The binder covered a surface of an AsnC family transcriptional regulator from Paenibacillus where a helix lay beside a β-strand with an exposed edge. The helix offered acidic, methionine and aromatic side chains, while the strand offered backbone groups available for hydrogen bonding.

Target sequence: MLDSIDNHILQRLAQNSRISYTDLAKEVGLSGVAVKERIDKLVNQGIIEQFSIVVNAEKLGKKISAYLELEVEPAHLNTIVEELKANEQVAVLYEMTGACLLHVHILVEDMDQMEQFMHESIYALTGILRVENQILLKRHKNQDGLNI

Starting binder, a 93-residue minibinder: SPQIDAANSLFASNIREFAANGFDMSAFQASQTVEPKRNDAGRPIVEITHRFTYRGEESEKTVDILTDATDFSEPIRQLREAFDRFLAAAKAQ

Folding the sequences together gives this model.
Amino acid sequence: MLDSIDNHILQRLAQNSRISYTDLAKEVGLSGVAVKERIDKLVNQGIIEQFSIVVNAEKLGKKISAYLELEVEPAHLNTIVEELKANEQVAVLYEMTGACLLHVHILVEDMDQMEQFMHESIYALTGILRVENQILLKRHKNQDGLNI
Amino acid sequence: SPQIDAANSLFASNIREFAANGFDMSAFQASQTVEPKRNDAGRPIVEITHRFTYRGEESEKTVDILTDATDFSEPIRQLREAFDRFLAAAKAQ
């Protein structure tokens, strides 16, 4: 069960994960050791899944974004999900309830790489019943501290 | 599948061509749908749809290709022709 201190810690880390334990401790009225223990507990409980960075994908040369909707055979769903989870070009993967639908967001450098991704990573899969891909060639987007 | 690969290559090529014409790409939408199924005779086909929109211009073209076809130049030509008409309409704006 999260208390108000835990919620404050989460909020501050979401705004600036480089905040020192000392500064965070001052904000909540604890020692730095006690803050570290709370953060370790949040990680161990899986409430904090990971510490990472949010990057500007376009400045790294990833100029093409695409949204994919995959309808898949139930017998192949788990295999397809595991393959897509392992693919570094896949930024987001959601499984939709009731229909064995996968929503996939990919980031690639250009249309040549997009063509290659569809060929090698999507159309080569067994158990695909329907594929739709929508190309978003350039996106200006706010990265609200979400993983990418 | 050579049929899907050809349609996928055309889709990418059409988008590259549209982008090369200096259009406002934030107003451009492109989608490709690929659906394996059987035709009325029970033969395996793949149904492929290319869809494009730009500032009120719309194009949607669906073709069916037998999965064992070695000559599928006509359905690929139909997809290309639909895009060419769309591109011409977009340029006329």
């Amino acid at each position: 069960m999260l208390d108000s201190i835990d919620n404050h810690i989460l909020q501050r880390l979401a705004q600036n994960s480089r905040i020192s334990y000392t500064d965070l401790a001052k904000e909540v009225g604890l020692s730095g050791v006690a803050v570290k223990e709370r953060i370790d507990k949040l990680v161990n409980q899986g409430i904090i899944e990971q510490f990472s960075i949010v990057v500007n994908a376009e400045k790294l040369g990833k100029k093409i974004s695409a949204y994919l909707e995959l309808e898949v055979e139930p017998a192949h769903l788990n295999t397809i999900v595991e393959e897509l989870k392992a693919n570094e070009q896949v930024a987001v993967l959601y499984e939709m309830t009731g229909a064995c639908l996968l929503h996939v967001h990919i980031l690639v450098e250009d249309m040549d790489q997009m063509e290659q991704f569809m060929h090698e990573s999507i159309y080569a899969l067994t158990g695909i019943l329907r594929v739709e891909n929508q190309i978003l060639l350039k996106r200006h987007k706010n990265q609200d501290g979400l993983n990418i | 599948s050579p049929q899907i690969d050809a349609a996928n290559s055309l889709f990418a090529s059409n988008i590259r061509e549209f982008a090369a014409n200096g259009f406002d790409m934030s107003a451009f939408q492109a989608s490709q749908t690929v659906e394996p199924k059987r035709n009325d005779a029970g033969r395996p086909i793949v149904e492929i749809t290319h869809r494009f929109t730009y500032r009120g211009e719309e194009s949607e073209k669906t073709v069916d290709i037998l999965t064992d076809a070695t000559d599928f130049s006509e359905p690929i030509r139909q997809l290309r022709e639909a895009f060419d008409r769309f591109l011409a309409a977009a340029k006329a704006q």

All structures and binding outcomes here came from computation, and none was measured in an experiment.

In the starting model, the binder's first helix faced the target's helix. Binder Asp5 hydrogen-bonded to target His119, Asn8 and Ser9 to Glu115, and Arg16 formed salt bridges with Asp112 and Glu115. The binder's first strand paired with the target's strand, with Ala30, Gln32 and Val34 bonding backbone to backbone with target Ile135, Asn133 and Val131. Each candidate was made from, and compared with, the baseline, meaning the best design up to that point.

The first candidate carried Asn8Lys in the binder's helix. Its predicted effect was strongly negative. Asn8 had hydrogen-bonded to the backbone of target Glu115 and rested against Tyr123, whereas the lysine variant could not be placed reliably on the target. Reaching a helix backbone takes a close fit, which probably suited a short amide better than a long, charged chain.

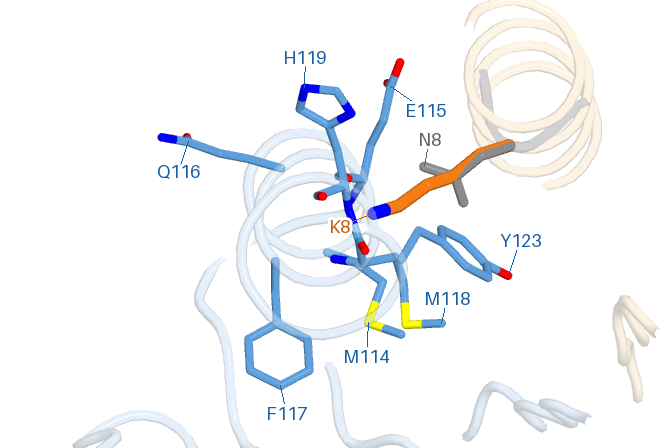
Asn8Lys laid onto the baseline's pose near target Glu115, His119 and Tyr123, with the old side chain gray, the new one orange and target residues blue. Here and below, any dashes link polar atoms that lie close in one sampled model; only those that persist from model to model count as bonds in the text.

Met25Leu/Gln32Lys changed a binder loop and the strand together, and the predicted effect was again strongly negative. Met25 had touched target Leu137, and the Gln32 side chain had hydrogen-bonded to Tyr123. With both replaced, the model found no dependable binding arrangement. A charge may have been unwelcome at position 32, but the two substitutions could not be judged separately.

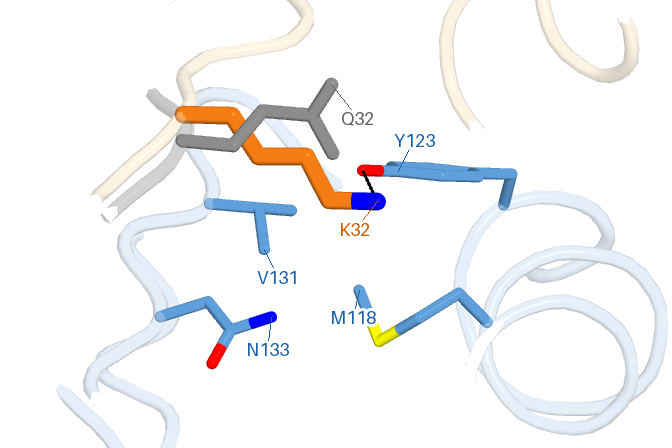
Gln32Lys beside target Met118, Tyr123, Val131 and Asn133.

Gln32His, made alone, had a negative predicted effect. Histidine kept the hydrogen bond to target Tyr123 and the backbone pairing with Asn133, and it also leaned against Asn133. The contacts therefore did not explain the decline, though a rigid polar ring may have fitted less comfortably than glutamine.

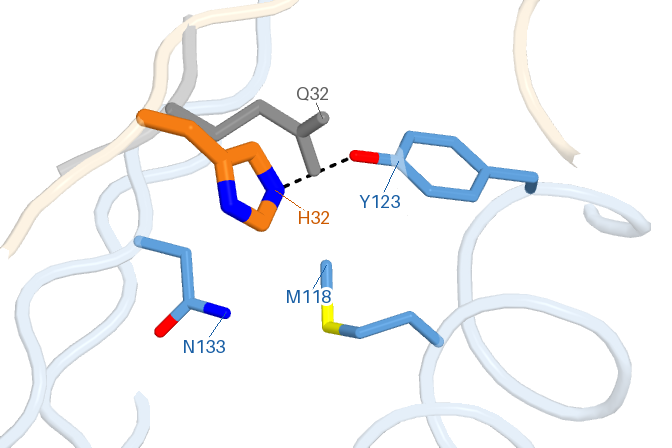
Gln32His with target Met118, Tyr123 and Asn133.

For Ala30Glu, in the binder's strand, the predicted effect was negative by a wide margin. Ala30 had paired with the backbone of target Ile135, and the variant had no trustworthy bound structure. Glutamate has the same backbone groups as alanine, so the likely problem was its size or its charge beside a nonpolar stretch of the target.

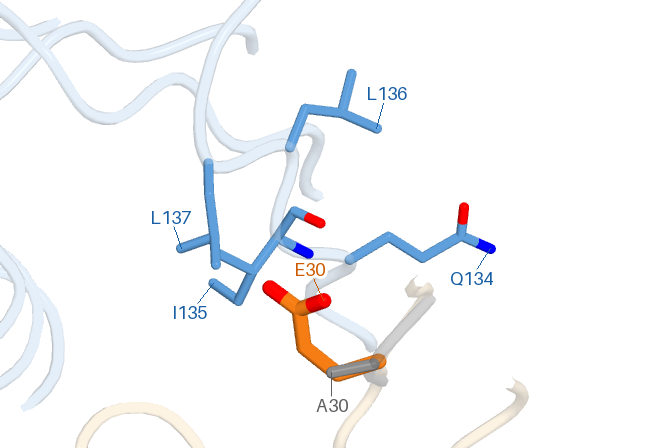
Ala30Glu laid onto the baseline's pose next to target Gln134, Ile135, Leu136 and Leu137.

Arg16Leu, in the binder's helix, produced a large negative predicted effect. Arginine had lain against target Met111 while forming salt bridges with Asp112 and Glu115. With leucine, the binder's position became uncertain. Leucine could in principle suit a methionine, but it offers nothing to carboxylates, suggesting that this acidic patch needed a positive partner.

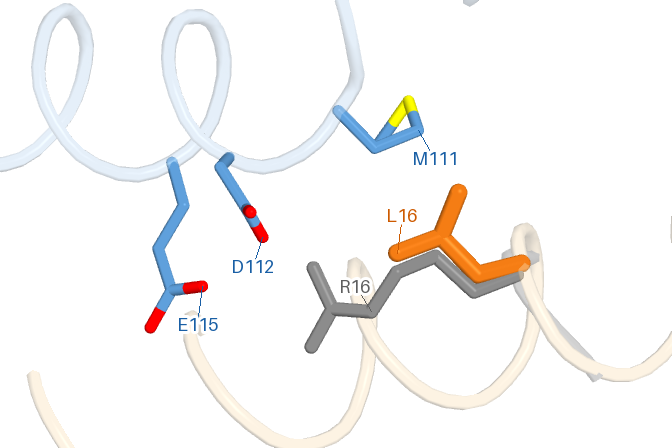
Arg16Leu laid onto the baseline's pose by target Met111, Asp112 and Glu115.

The next candidate carried Thr33Val in the binder's strand, and its predicted effect was positive. Threonine had touched target Arg130, while valine touched both Arg130 and Glu132. The two side chains have nearly the same shape, with a methyl in place of a hydroxyl. That methyl plausibly sat well against the hydrocarbon stems of the charged target residues, and valine also favors strand conformations. This candidate became the baseline.

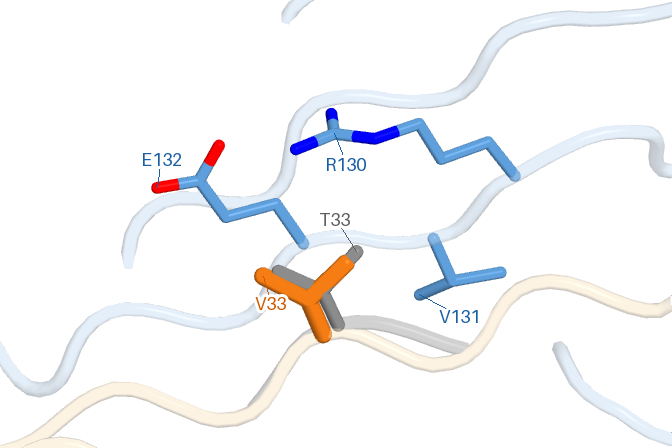
Thr33Val across from target Arg130, Val131 and Glu132.

With Ala30Phe, the predicted effect was sharply negative. The baseline's pairing between Ala30 and target Ile135 gave way to a complex that could not be modelled with confidence. Since both a charged and a nonpolar replacement had now fared badly, lack of room was the simplest inference. A larger side chain may have kept the two backbones apart.

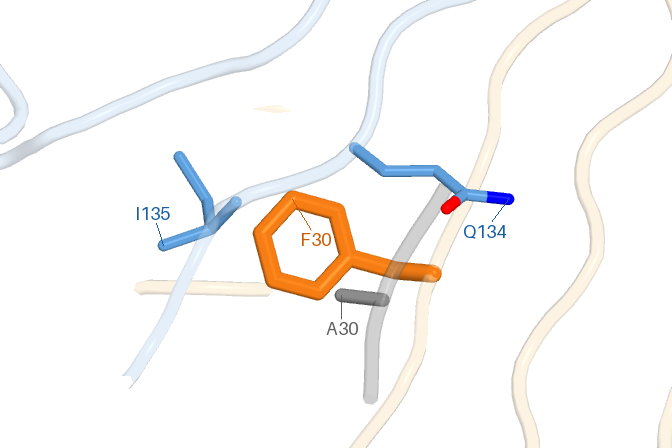
Ala30Phe alongside target Gln134 and Ile135.

Gln32Ile gave a positive predicted effect. Isoleucine gave up the hydrogen bond to target Tyr123, kept the backbone pairing with Asn133 and added side-chain contact with that residue. Histidine had also touched Asn133, so contact alone was an unlikely explanation. More probably, a nonpolar, β-branched side chain, one that forks right next to the backbone, steadied the strand and fitted the space better. The substitution joined Val33 in the baseline.

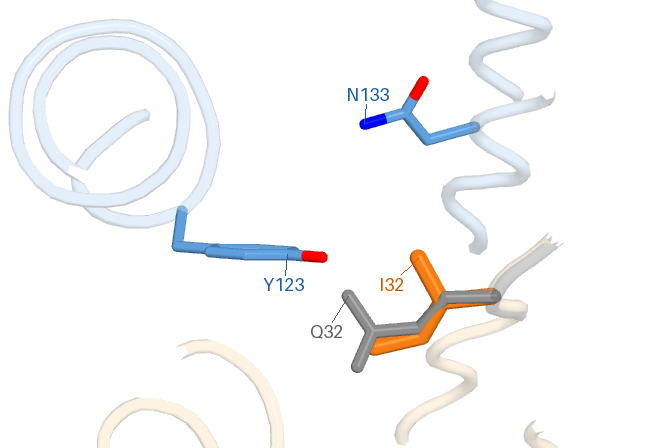
Gln32Ile near target Tyr123 and Asn133.

Ile32Val/Pro36Leu altered two sites in the binder's strand, with a positive predicted effect. Valine retained isoleucine's contacts with target Asn133. Pro36 had only grazed Ile128 and Leu129, whereas leucine formed a backbone hydrogen bond with Leu129. Elsewhere, binder Arg16 lost its contact with target Met111. Proline lacks a backbone NH and often interrupts strands, so its removal plausibly let the pairing extend, although neither substitution was tested alone. Both were carried into the new baseline.

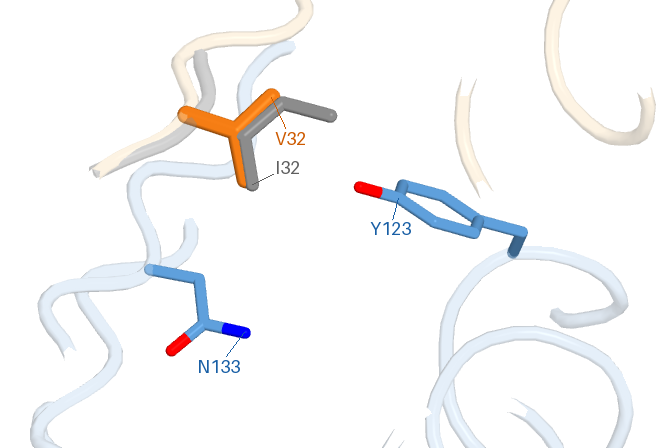
Ile32Val with target Tyr123 and Asn133.

The predicted effect of Phe28Leu/Leu36Tyr, at opposite ends of the binder's strand, was neutral. Position 28 only brushed target Leu137 with either side chain. Tyr36 preserved the backbone bond to Leu129 and added side-chain contact with it, without evident benefit for the pair. The baseline stayed unchanged.

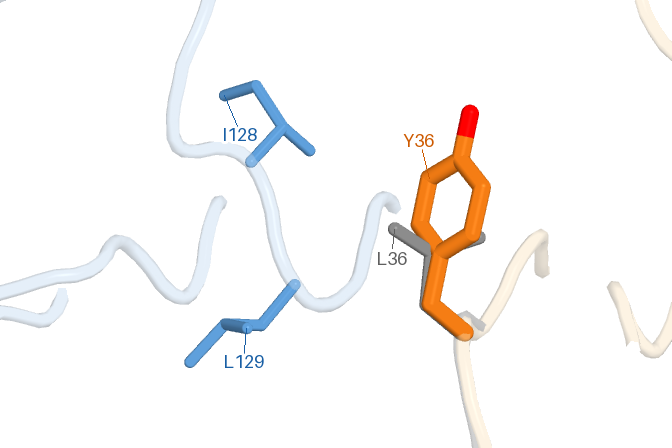
Leu36Tyr beside target Ile128 and Leu129.

Arg16Lys was essentially neutral in its predicted effect. Arginine had bridged to target Asp112 and Glu115, while lysine kept the Asp112 salt bridge, lost the other and lay against Met111. Set beside the leucine result, this suggested that positive charge mattered more than the exact set of salt bridges. Arginine remained in the baseline.

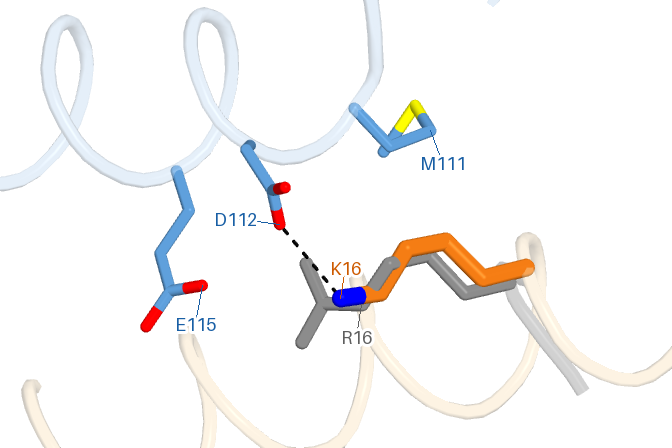
Arg16Lys facing target Met111, Asp112 and Glu115.

Phe28Leu on its own had a negligible predicted effect and was not kept. Leucine made fuller contact with target Leu137 than the glancing one of phenylalanine. Either nonpolar side chain seemed adequate at this margin of the interface.

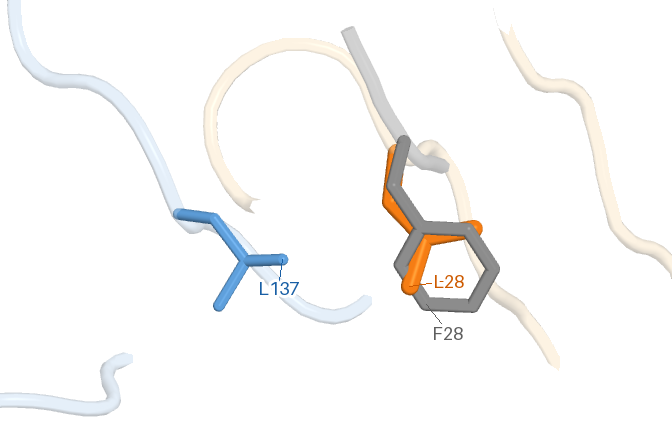
Phe28Leu next to target Leu137.

Ile4Glu/Gln29Phe combined a helix and a strand substitution, and the predicted effect was negative. Glu4 still touched target Tyr123, as isoleucine had, while position 29 shifted its contact from Leu137 to Gln134. Binder Asp5 and Asn8 also gained close contact with target His119 and Met118, respectively. A carboxylate may have been a poorer neighbor for the tyrosine ring, or losing Leu137 may have mattered, but the pair left the cause unresolved.

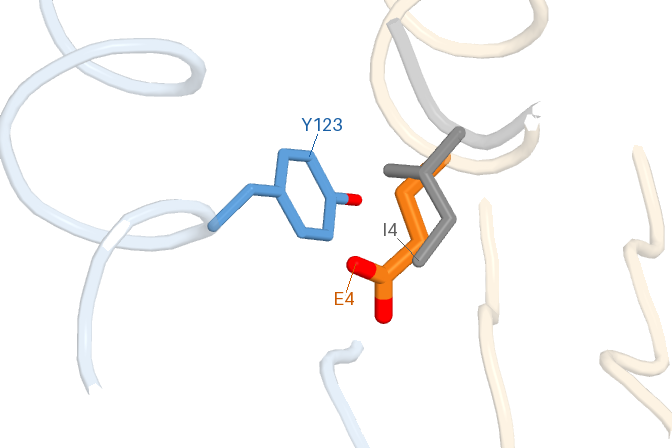
Ile4Glu against target Tyr123.

For Ala12Phe, in the binder's helix, the predicted effect was close to nil. Alanine had touched target Glu115, and the ring reached Met111, Met114 and Met118 as well. However, binder Ser9 lost its hydrogen bond to Glu115. Aromatic rings generally suit methionine-rich surfaces, so a gain there may have been offset by the lost polar contact. The baseline kept alanine.

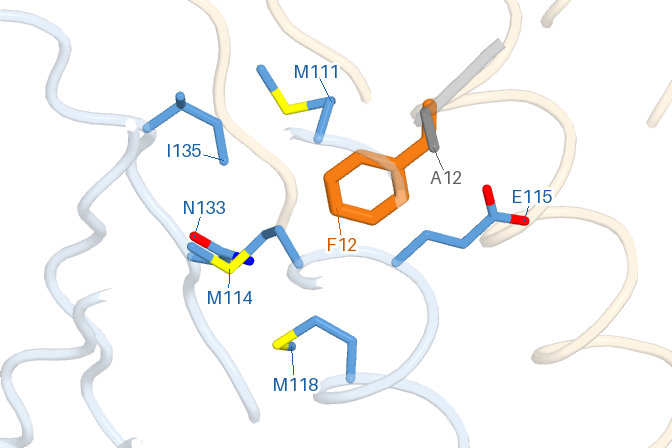
Ala12Phe among target Met111, Met114, Glu115 and Met118.

Phe11Arg/Ala12Val changed neighboring helix positions and had a negative predicted effect. Phe11 had rested on target Ile135, whereas arginine lay against Asn133 and hydrogen-bonded to it. Val12 added contact with Met111 while still touching Glu115, and binder Arg16 lost its salt bridge to Glu115. Uncovering the nonpolar Ile135 may have been costly, and valine is also less favorable than alanine in a helix, so either substitution could have contributed.

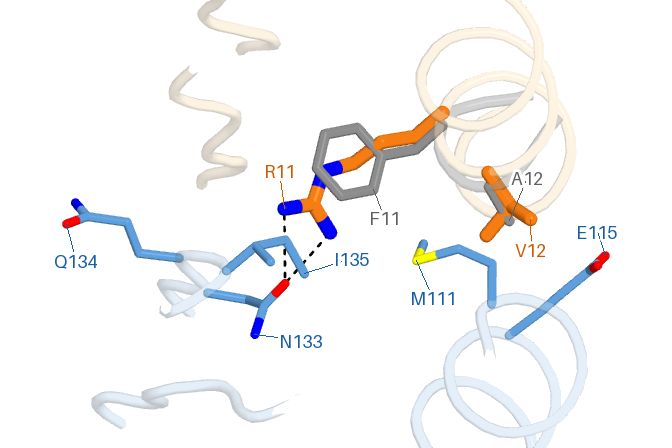
Phe11Arg/Ala12Val with target Met111, Glu115, Asn133 and Ile135.

Ser9Thr/Leu36Met had no appreciable predicted effect, and the baseline stood. In the helix, threonine's hydroxyl maintained the hydrogen bond to target Glu115. In the strand, methionine kept the backbone bond to Leu129 and added side-chain contact. As with tyrosine, this fitted the idea that position 36 contributed mainly through its backbone.

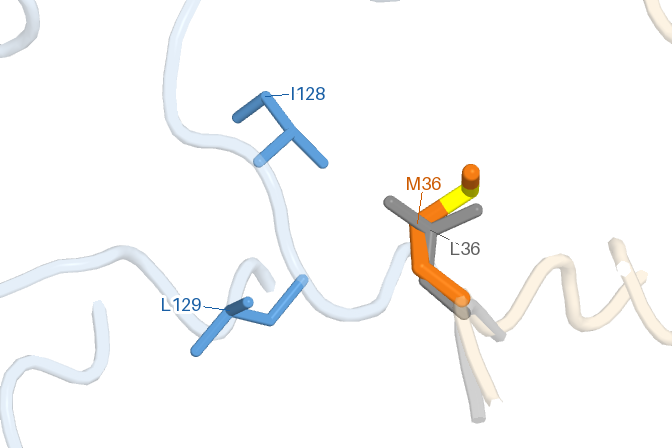
Leu36Met near target Ile128 and Leu129.

The best design overall was the one produced by Ile32Val/Pro36Leu, which differed from the start by Gln32Val/Thr33Val/Pro36Leu. Its predicted binding was far better than the starting binder's, and its interface was modelled with confidence.

Best design: SPQIDAANSLFASNIREFAANGFDMSAFQASVVVELKRNDAGRPIVEITHRFTYRGEESEKTVDILTDATDFSEPIRQLREAFDRFLAAAKAQ

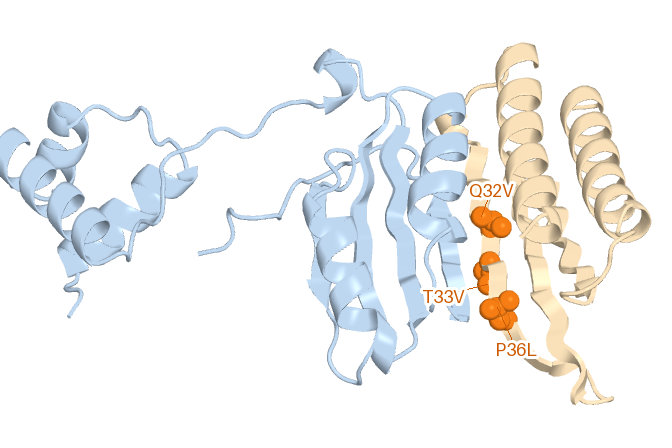
The whole final complex, with the target pale blue, the binder pale orange and the side chains that differ from the start as orange spheres.

Against this target, the predictions favored a continuous binder strand, with positions 30, 32, 34 and 36 pairing with the backbone of target Ile135, Asn133, Val131 and Leu129. They favored a small alanine at 30, nonpolar β-branched residues at 32 and 33, and a residue with a free backbone NH at 36, where several side chains appeared acceptable. On the binder's helix, they favored asparagine at 8 and a positive charge at 16, facing target Asp112 and Glu115. Less certainly, they supported keeping nonpolar residues at 4 and 11, against target Tyr123 and Ile135.

The predictions disfavored larger side chains at 30, lysine at 8, histidine at 32 and removal of the charge at 16. Extra side-chain contact at 12, 28 or 36 brought no clear predicted gain, and the improvements all came within the strand that paired with the target's exposed edge.